The target is a type II toxin of the RelE/ParE family, from a toxin-antitoxin system in Micrococcales. Its site spans a stretch of helix, several strands and the adjoining loops. The binder is a nanobody, numbered sequentially along its chain.

Target: MTTNQNWDVQVLPTAAKTMKKLDPQVLRRIRKDINQLRTVEEPWKACKALSGPLAGYWRRRVGDYRLIMYFERNQLVIVLTDVGHRSSIYS

Starting nanobody: QVQLQESGGGLVQPGGSLRLSCAASGSTISRNIVGWYRQAPGKQREPVAISLSEGYTNYAEPVKGRFTISRDNAQNKVYLQMNSLKPEDTAVYYCWLFEFKEDEYSWGQGTQVTVSS

Here is the predicted structure of the unmutated complex.
Amino acid sequence: MTTNQNWDVQVLPTAAKTMKKLDPQVLRRIRKDINQLRTVEEPWKACKALSGPLAGYWRRRVGDYRLIMYFERNQLVIVLTDVGHRSSIYS
Amino acid sequence: QVQLQESGGGLVQPGGSLRLSCAASGSTISRNIVGWYRQAPGKQREPVAISLSEGYTNYAEPVKGRFTISRDNAQNKVYLQMNSLKPEDTAVYYCWLFEFKEDEYSWGQGTQVTVSS
């Protein structure tokens, strides 16, 4: 699908705090992925819809990291709510 | 494997307060998403509160302003402070933890809260 979309990205403080702690190379990879996602007309189609308690949120994988987000579709905003690592037992 | 154990439930009069606790083992809450669900007799489980990894909370409309989710990352515990309790808050309350690795939830066994005069 060809698109001229340029979604705005809001990064919630929880996600921003996690991203500030990332290795710079990982952070660049995540930012590149988000910038690519901003150009898609329907970015949720490139993400996994979550079920259960997190219904209404979406997940996108970037290497060992997971981006949790939701979409304000009328305002064309991607809200990045959380960034997690695939392994929660590595401290 | 993740284990969650709730405590703090009981019988309380309308207008009273309770604080639920959820102890986690096998995973840390500090890097995960946690929350509370409840199930009233004969009804489906329903959301109560969500806490994102270090900051944002979201509450179901019936409990906004009355319930507060919080966590103690050092003790690996999640709390639910329930104020101004009503009979319709009577339910089994479950804590849950979402792990990013497989997009999977772990659930506690539940603790009974009964609000009755």
């Amino acid at each position: 699908m060809t698109t001229n979309q340029n979604w705005d990205v809001q990064v919630l403080p929880t996600a921003a705090k996690t991203m500030k702690k990332l290795d710079p190379q990982v952070l660049r990879r995540i930012r590149k992925d988000i910038n690519q996602l901003r150009t898609v007309e329907e970015p949720w189609k490139a993400c996994k819809a979550l079920s259960g308690p997190l219904a209404g949120y979406w997940r996108r994988r970037v290497g060992d990291y997971r981006l949790i987000m939701y979409f304000e579709r009328n305002q064309l905003v991607i809200v990045l709510t959380d960034v997690g690592h695939r392994s929660s037992i590595y401290s | 494997q993740v284990q969650l154990q709730e405590s703090g439930g009981g019988l309380v009069q309308p207008g009273g307060s309770l604080r639920l606790s959820c102890a986690a083992s096998g995973s840390t809450i500090s890097r995960n998403i946690v929350g509370w669900y409840r199930q009233a007799p004969g009804k489906q489980r329903e959301p109560v509160a969500i806490s994102l990894s270090e900051g944002y909370t979201n509450y179901a409309e019936p409990v906004k302003g009355r319930f507060t989710i919080s966590r103690d990352n050092a003790q690996n515990k999640v709390y639910l402070q329930m104020n101004s309790l009503k009979p319709e808050d009577t339910a089994v309350y479950y804590c849950w933890l979402f792990e990013f690795k497989e997009d999977e939830y772990s659930w506690g066994q539940g603790t009974q809260v009964t609000v009755s005069s």

Every structure and outcome here is a computer prediction, untested by experiment. Each mutant edits the reference, the best nanobody so far, and replaces it only by doing better.

## Mutant 1

In CDR2, Y56 touches target L12 and T14. In CDR3, F100 rests against target R66, I68 and G84, while Y105 covers the target's S51–L54 loop and hydrogen-bonds to its backbone. If I introduce Y56H+F100L+Y105R, does predicted binding go down?

Yes, it drops sharply, and no reliable placement emerges. Changing three aromatic contacts at once may remove too much hydrophobic surface.

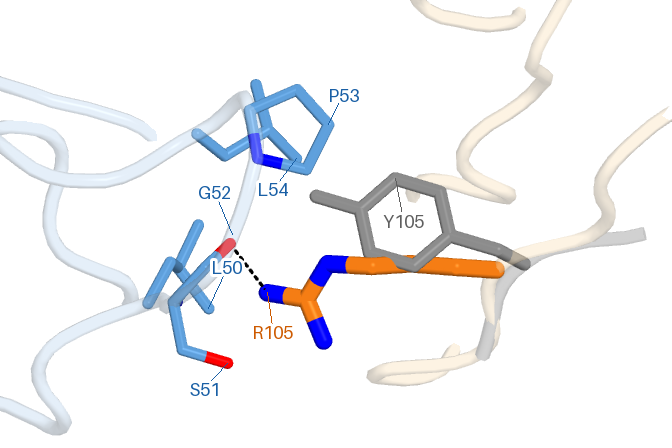
Y105R beside target L50 to L54, with the old side chain gray, the new one orange and the target's residues blue. The close-ups each come from a single predicted structure, whose polar contacts are dashed; the text follows the consensus of the predictions, so the two can differ.

## Mutant 2

CDR2's G55 grazes target T14, Y56 meets target L12 and T14, and CDR3's D103 forms salt bridges with target K48 and R59. Would you expect G55D+Y56N+D103S to destabilise the complex?

Yes, it is likely destabilised. S103 offers a hydrogen bond to target R66 in place of the salt bridges, probably a poor trade in so basic a patch. Binder S53 also loses its hydrogen bonds to target D82, and binder E54 its salt bridge to target K17.

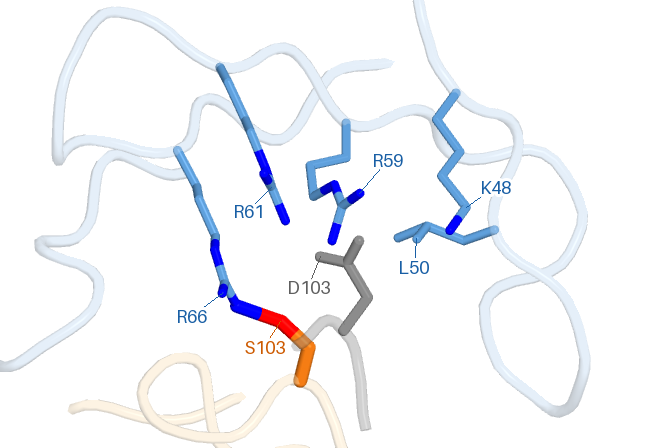
D103S with target K48, R59, R61 and R66.

## Mutant 3

S53 grips target D82 through backbone and side chain, G55 sits by target T14, and CDR3's F98 leans on target L50 and L54. Is S53T+G55A+F98R bad news for binding?

Yes, predicted binding suffers badly, with no dependable structure to inspect. Arginine seems ill suited to a pair of leucines, though the added methyl groups could also crowd CDR2.

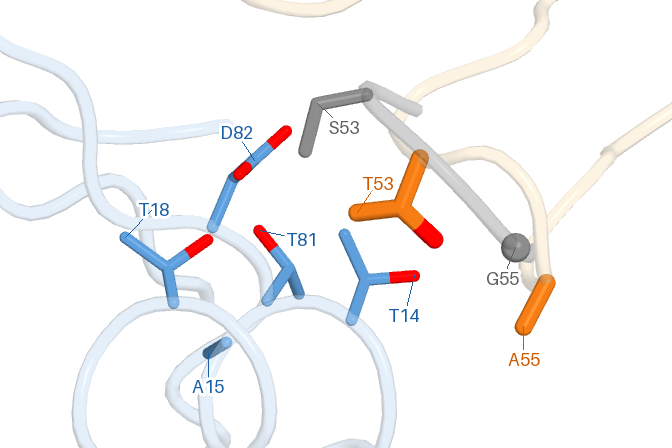
S53T and G55A, overlaid on the reference pose, near target T14, T81 and D82.

## Mutant 4

CDR1's S27 hydrogen-bonds to target S88, Y56 contacts target L12 and T14, and Y105 spans the target's S51–L54 loop. How would S27L+Y56E+Y105T change the interaction?

It likely wouldn't change its strength much. L27 gives up the hydrogen bond and T105 reaches only target P53, but E56 adds hydrogen bonds to target T14. Gains may offset losses, and neither tyrosine appears indispensable.

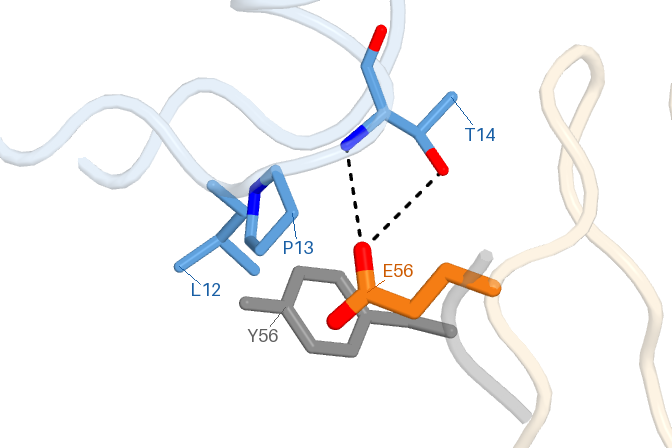
Y56E with target L12, P13 and T14.

## Mutant 5

G55 lies at the edge of target T14, CDR3's E99 hydrogen-bonds to target S88, and Y105 bonds to the backbone of target S51 and L54. How does G55Q+E99Y+Y105I compare with the reference in predicted affinity?

It falls short. Y99 finds no lasting partner, and I105 touches target P53 and L54 without hydrogen bonds. Binder S53 swaps target D82 for T14, so a disturbed CDR2 may contribute.

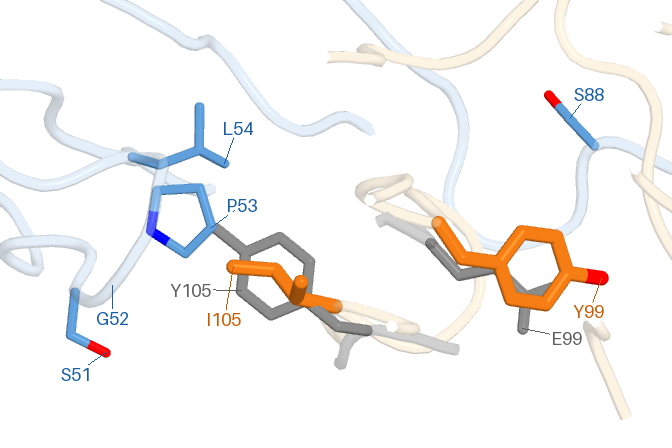
Y105I and E99Y with target S51 to L54 and S88.

## Mutant 6

CDR2's E54 forms a salt bridge with target K17, while Y56 touches target L12 and bonds through its backbone to target T14. If I introduce E54T+Y56F, does predicted binding go down?

No, it goes up, and this becomes the reference. T54 nestles against target T14, A15 and D82, hydrogen-bonding to T14 and the backbone of target T81. F56 keeps only target L12. A short polar residue plausibly fits between helix and strand better than glutamate, although neither edit is tried alone.

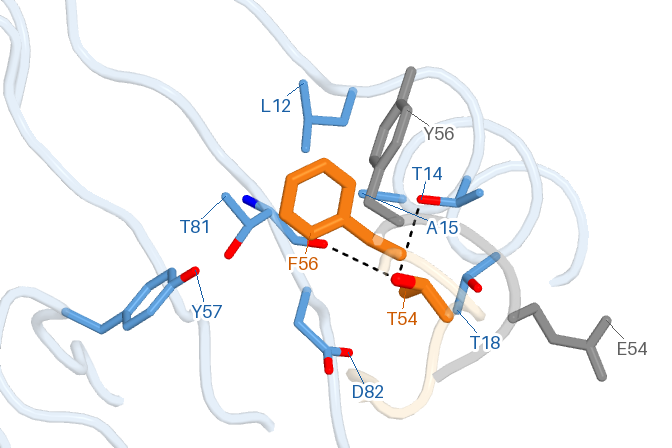
E54T and Y56F with target L12, T14, A15, T81 and D82.

## Mutant 7

CDR1's R31 lies against target S88, F100 against target R66, I68 and G84, and Y105 over target P53 and L54. Would you expect R31I+F100N+Y105A to destabilise the complex?

Yes, severely, and the prediction settles on no trustworthy arrangement. Asparagine and alanine probably cannot replace the surface that two rings cover.

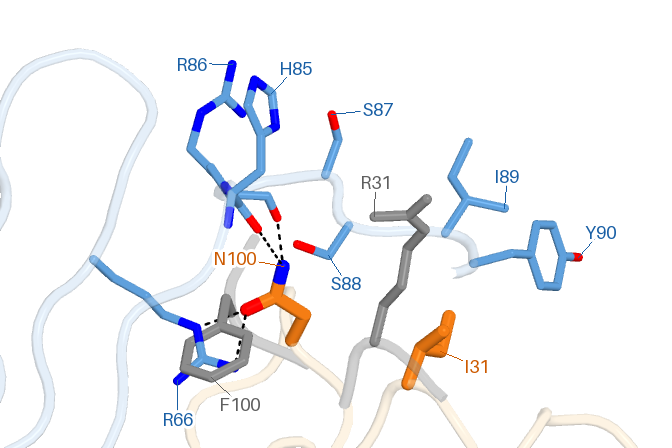
F100N and R31I with target R66 and H85 to Y90.

## Mutant 8

F100 covers target R66, I68 and G84, D103 pairs with target K48 and R59, and Y105 lines the target's S51–L54 loop. Is F100L+D103E+Y105V bad news for binding?

Yes, predicted binding suffers greatly. E103 adds a salt bridge to target R66, but L100 no longer reaches target G84, V105 keeps only target P53, and binder I50 and W96 leave target L54. The lost packing seems to outweigh the extra charge pairing.

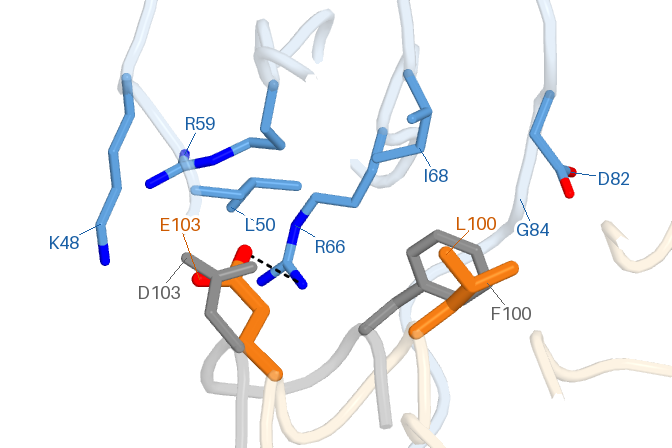
F100L and D103E with target K48, R59, R66, I68 and G84.

## Mutant 9

CDR2's L52 touches target T81 and D82, CDR3's K101 now only brushes target R86, and D103 pairs with target K48 and R59. How would L52F+K101R+D103E change the interaction?

It is predicted to strengthen it, making this the reference. F52 extends to target L54 and Y57, R101 settles against target R86, and E103 forms salt bridges with target R59, R61 and R66. The larger ring may fill a hydrophobic gap while the longer acid reaches more arginines, but their shares cannot be separated.

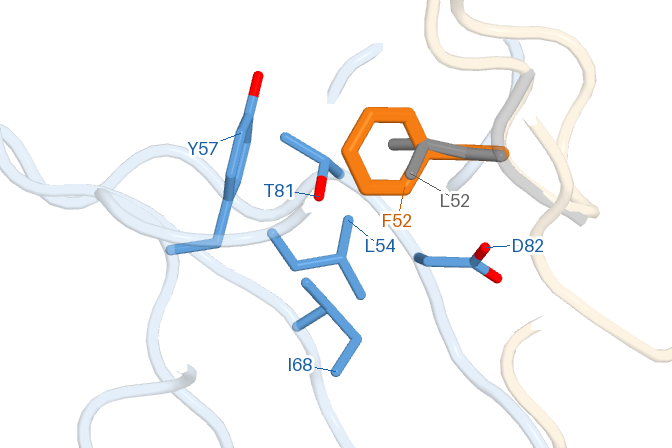
L52F with target L54, Y57, T81 and D82.

## Mutant 10

F52 contacts target L54, Y57, T81 and D82, F100 lies across the target's strands, and E103 engages target R59, R61 and R66. How does F52D+F100L+E103R compare with the reference in predicted affinity?

It falls far short, yielding no credible complex. Repulsion is a reasonable guess, since D52 would sit near target D82 and R103 among arginines. The ring at 100 is gone too.

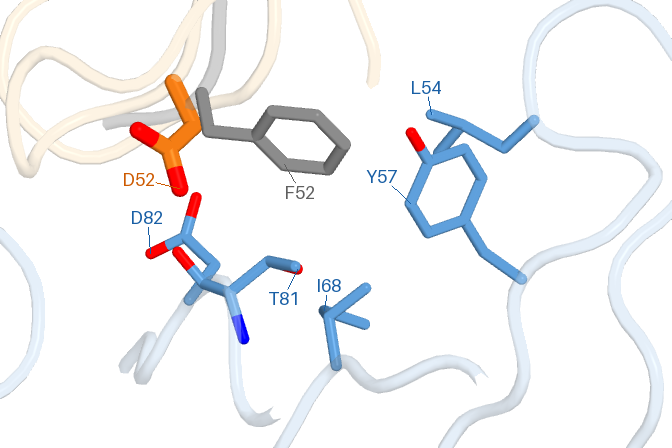
F52D, overlaid on the reference pose, with target L54, Y57, T81 and D82.

## Mutant 11

In CDR2, F56 rests on target L12 and T81, and N58 hardly reaches target Y57. If I introduce F56Y+N58P, does predicted binding go down?

No, it rises, and both edits carry forward. The contacts are essentially unchanged and do not explain the gain. Proline might stiffen this end of CDR2.

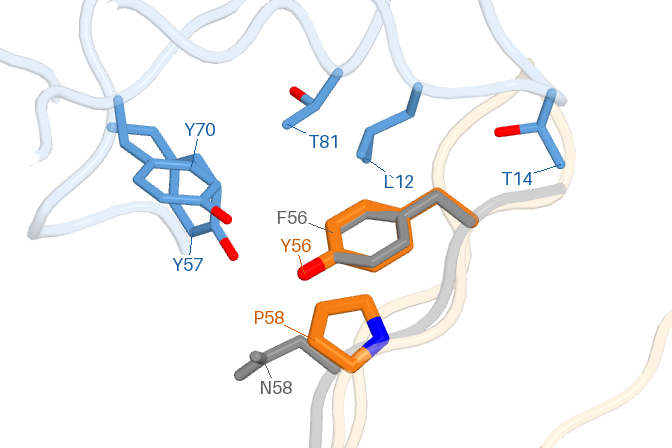
F56Y and N58P with target L12, Y57 and T81.

## Mutant 12

S53 holds target D82 through both backbone and side chain, and F98 sits against target L54. Would you expect S53G+F98L to destabilise the complex?

Yes, it is likely much less stable. G53 retains only the backbone bond, L98 scarcely meets target L54, and binder R101 leaves target R86. The missing hydroxyl, the missing ring or both could be responsible.

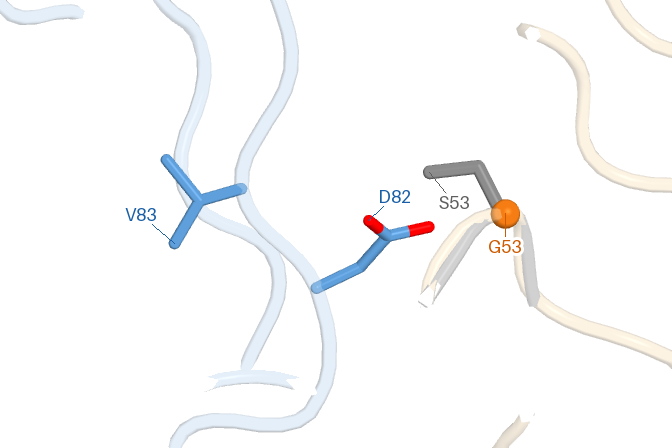
S53G with target D82 and V83.

## Mutant 13

G55 skims target T14, while Y105 covers target G52, P53 and L54 and bonds to that loop's backbone. Is G55R+Y105H bad news for binding?

Yes, predicted binding suffers. H105 stays against target P53 and L54 without the hydrogen bonds, and R55 gains no real contact. Since mutant 4 tolerates losing those bonds, the cost may lie in replacing glycine, whose flexibility often suits turns.

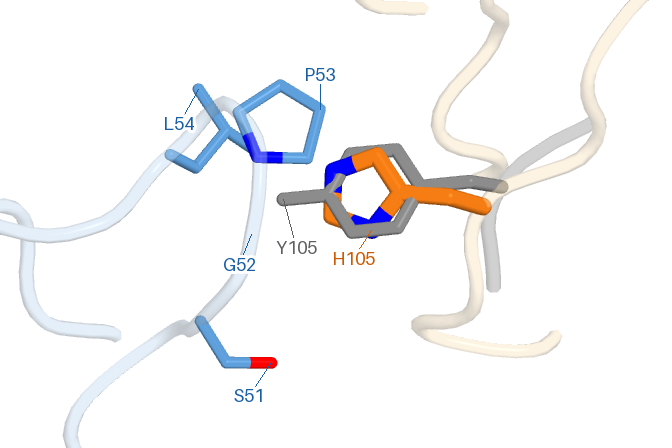
Y105H with target S51 to L54.

## Mutant 14

T54 fits among target T14, A15, T18 and D82 and bonds to the backbone of target T81, while P58 is just within reach of target Y57. How would T54E+P58N change the interaction?

It would likely weaken it. E54 forms a salt bridge with target K21 and N58 a hydrogen bond with target Y57, yet E54 abandons target T81 and D82. A snug fit may be worth more than these new bonds, though losing proline could also matter.

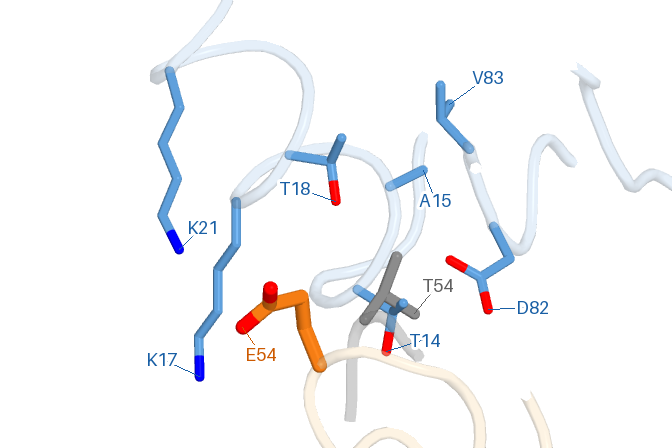
T54E with target T14, K17, K21 and D82.

## Mutant 15

T54 sits between the target's helix and its T81 and D82, and Y105 lies along the target's S51–L54 loop. How does T54G+Y105E compare with the reference in predicted affinity?

It matches it closely, so the reference stays. G54 makes a backbone hydrogen bond to target D82, E105 touches only target P53, and binder F98 regains target L50. Small size may therefore matter more at binder position 54 than threonine itself.

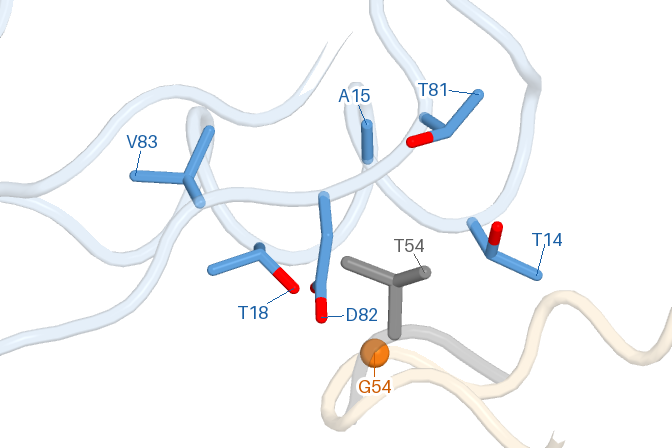
T54G with target T14, A15, T18, T81 and D82.

## Mutant 16

F98 touches target L54, F100 spans target R66, I68, D82 and G84, and Y105 covers the target's S51–L54 loop. If I introduce F98Y+F100V+Y105T, does predicted binding go down?

Yes, it drops. Y98 keeps target L54, but V100 reaches only target R66, the nanobody shifts, and binder S53 loses its backbone bond to target D82. With Y105T tolerated in mutant 4, the shrunken side chain at 100 is the leading suspect.

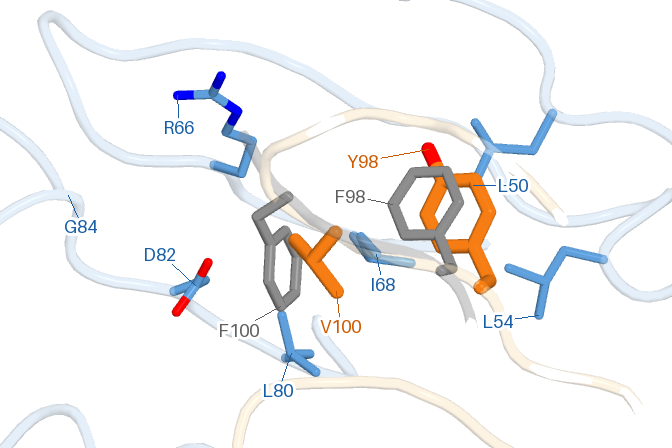
F100V and F98Y with target L54, R66, I68, D82 and G84.

## What the target wants

The best design is mutant 11, which carries L52F+E54T+N58P+K101R+D103E relative to the start. It is predicted to bind far better, with a confidently modelled interface.

Final nanobody: QVQLQESGGGLVQPGGSLRLSCAASGSTISRNIVGWYRQAPGKQREPVAISFSTGYTPYAEPVKGRFTISRDNAQNKVYLQMNSLKPEDTAVYYCWLFEFREEEYSWGQGTQVTVSS

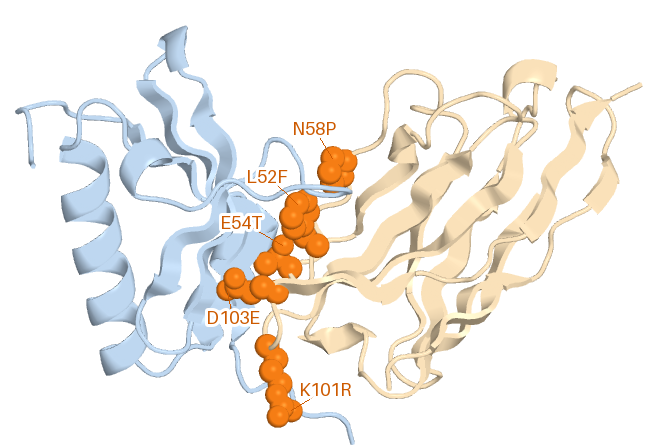
The final complex, with the target pale blue, the binder pale orange and side chains that differ from the start as orange spheres.

The predictions favor phenylalanine at binder positions 52, 98 and 100, covering target L54, Y57 and I68, while binder Y37, W96 and W107 surround target P53. They favor serine at binder 53 to hold target D82, a small residue at 54, glycine at 55, and glutamate at 103 facing target R59, R61 and R66. Binder positions 56 and 105 appear more forgiving, though the best design has tyrosine at both.

Because edits always come in groups, the cautions rest on patterns. Every mutant that replaces binder S53, G55, F98 or F100 fares worse in the predictions. These also argue against removing or reversing the charge at binder 103, putting charges on the hydrophobic contacts at 52 and 98, or trading close packing for an extra salt bridge.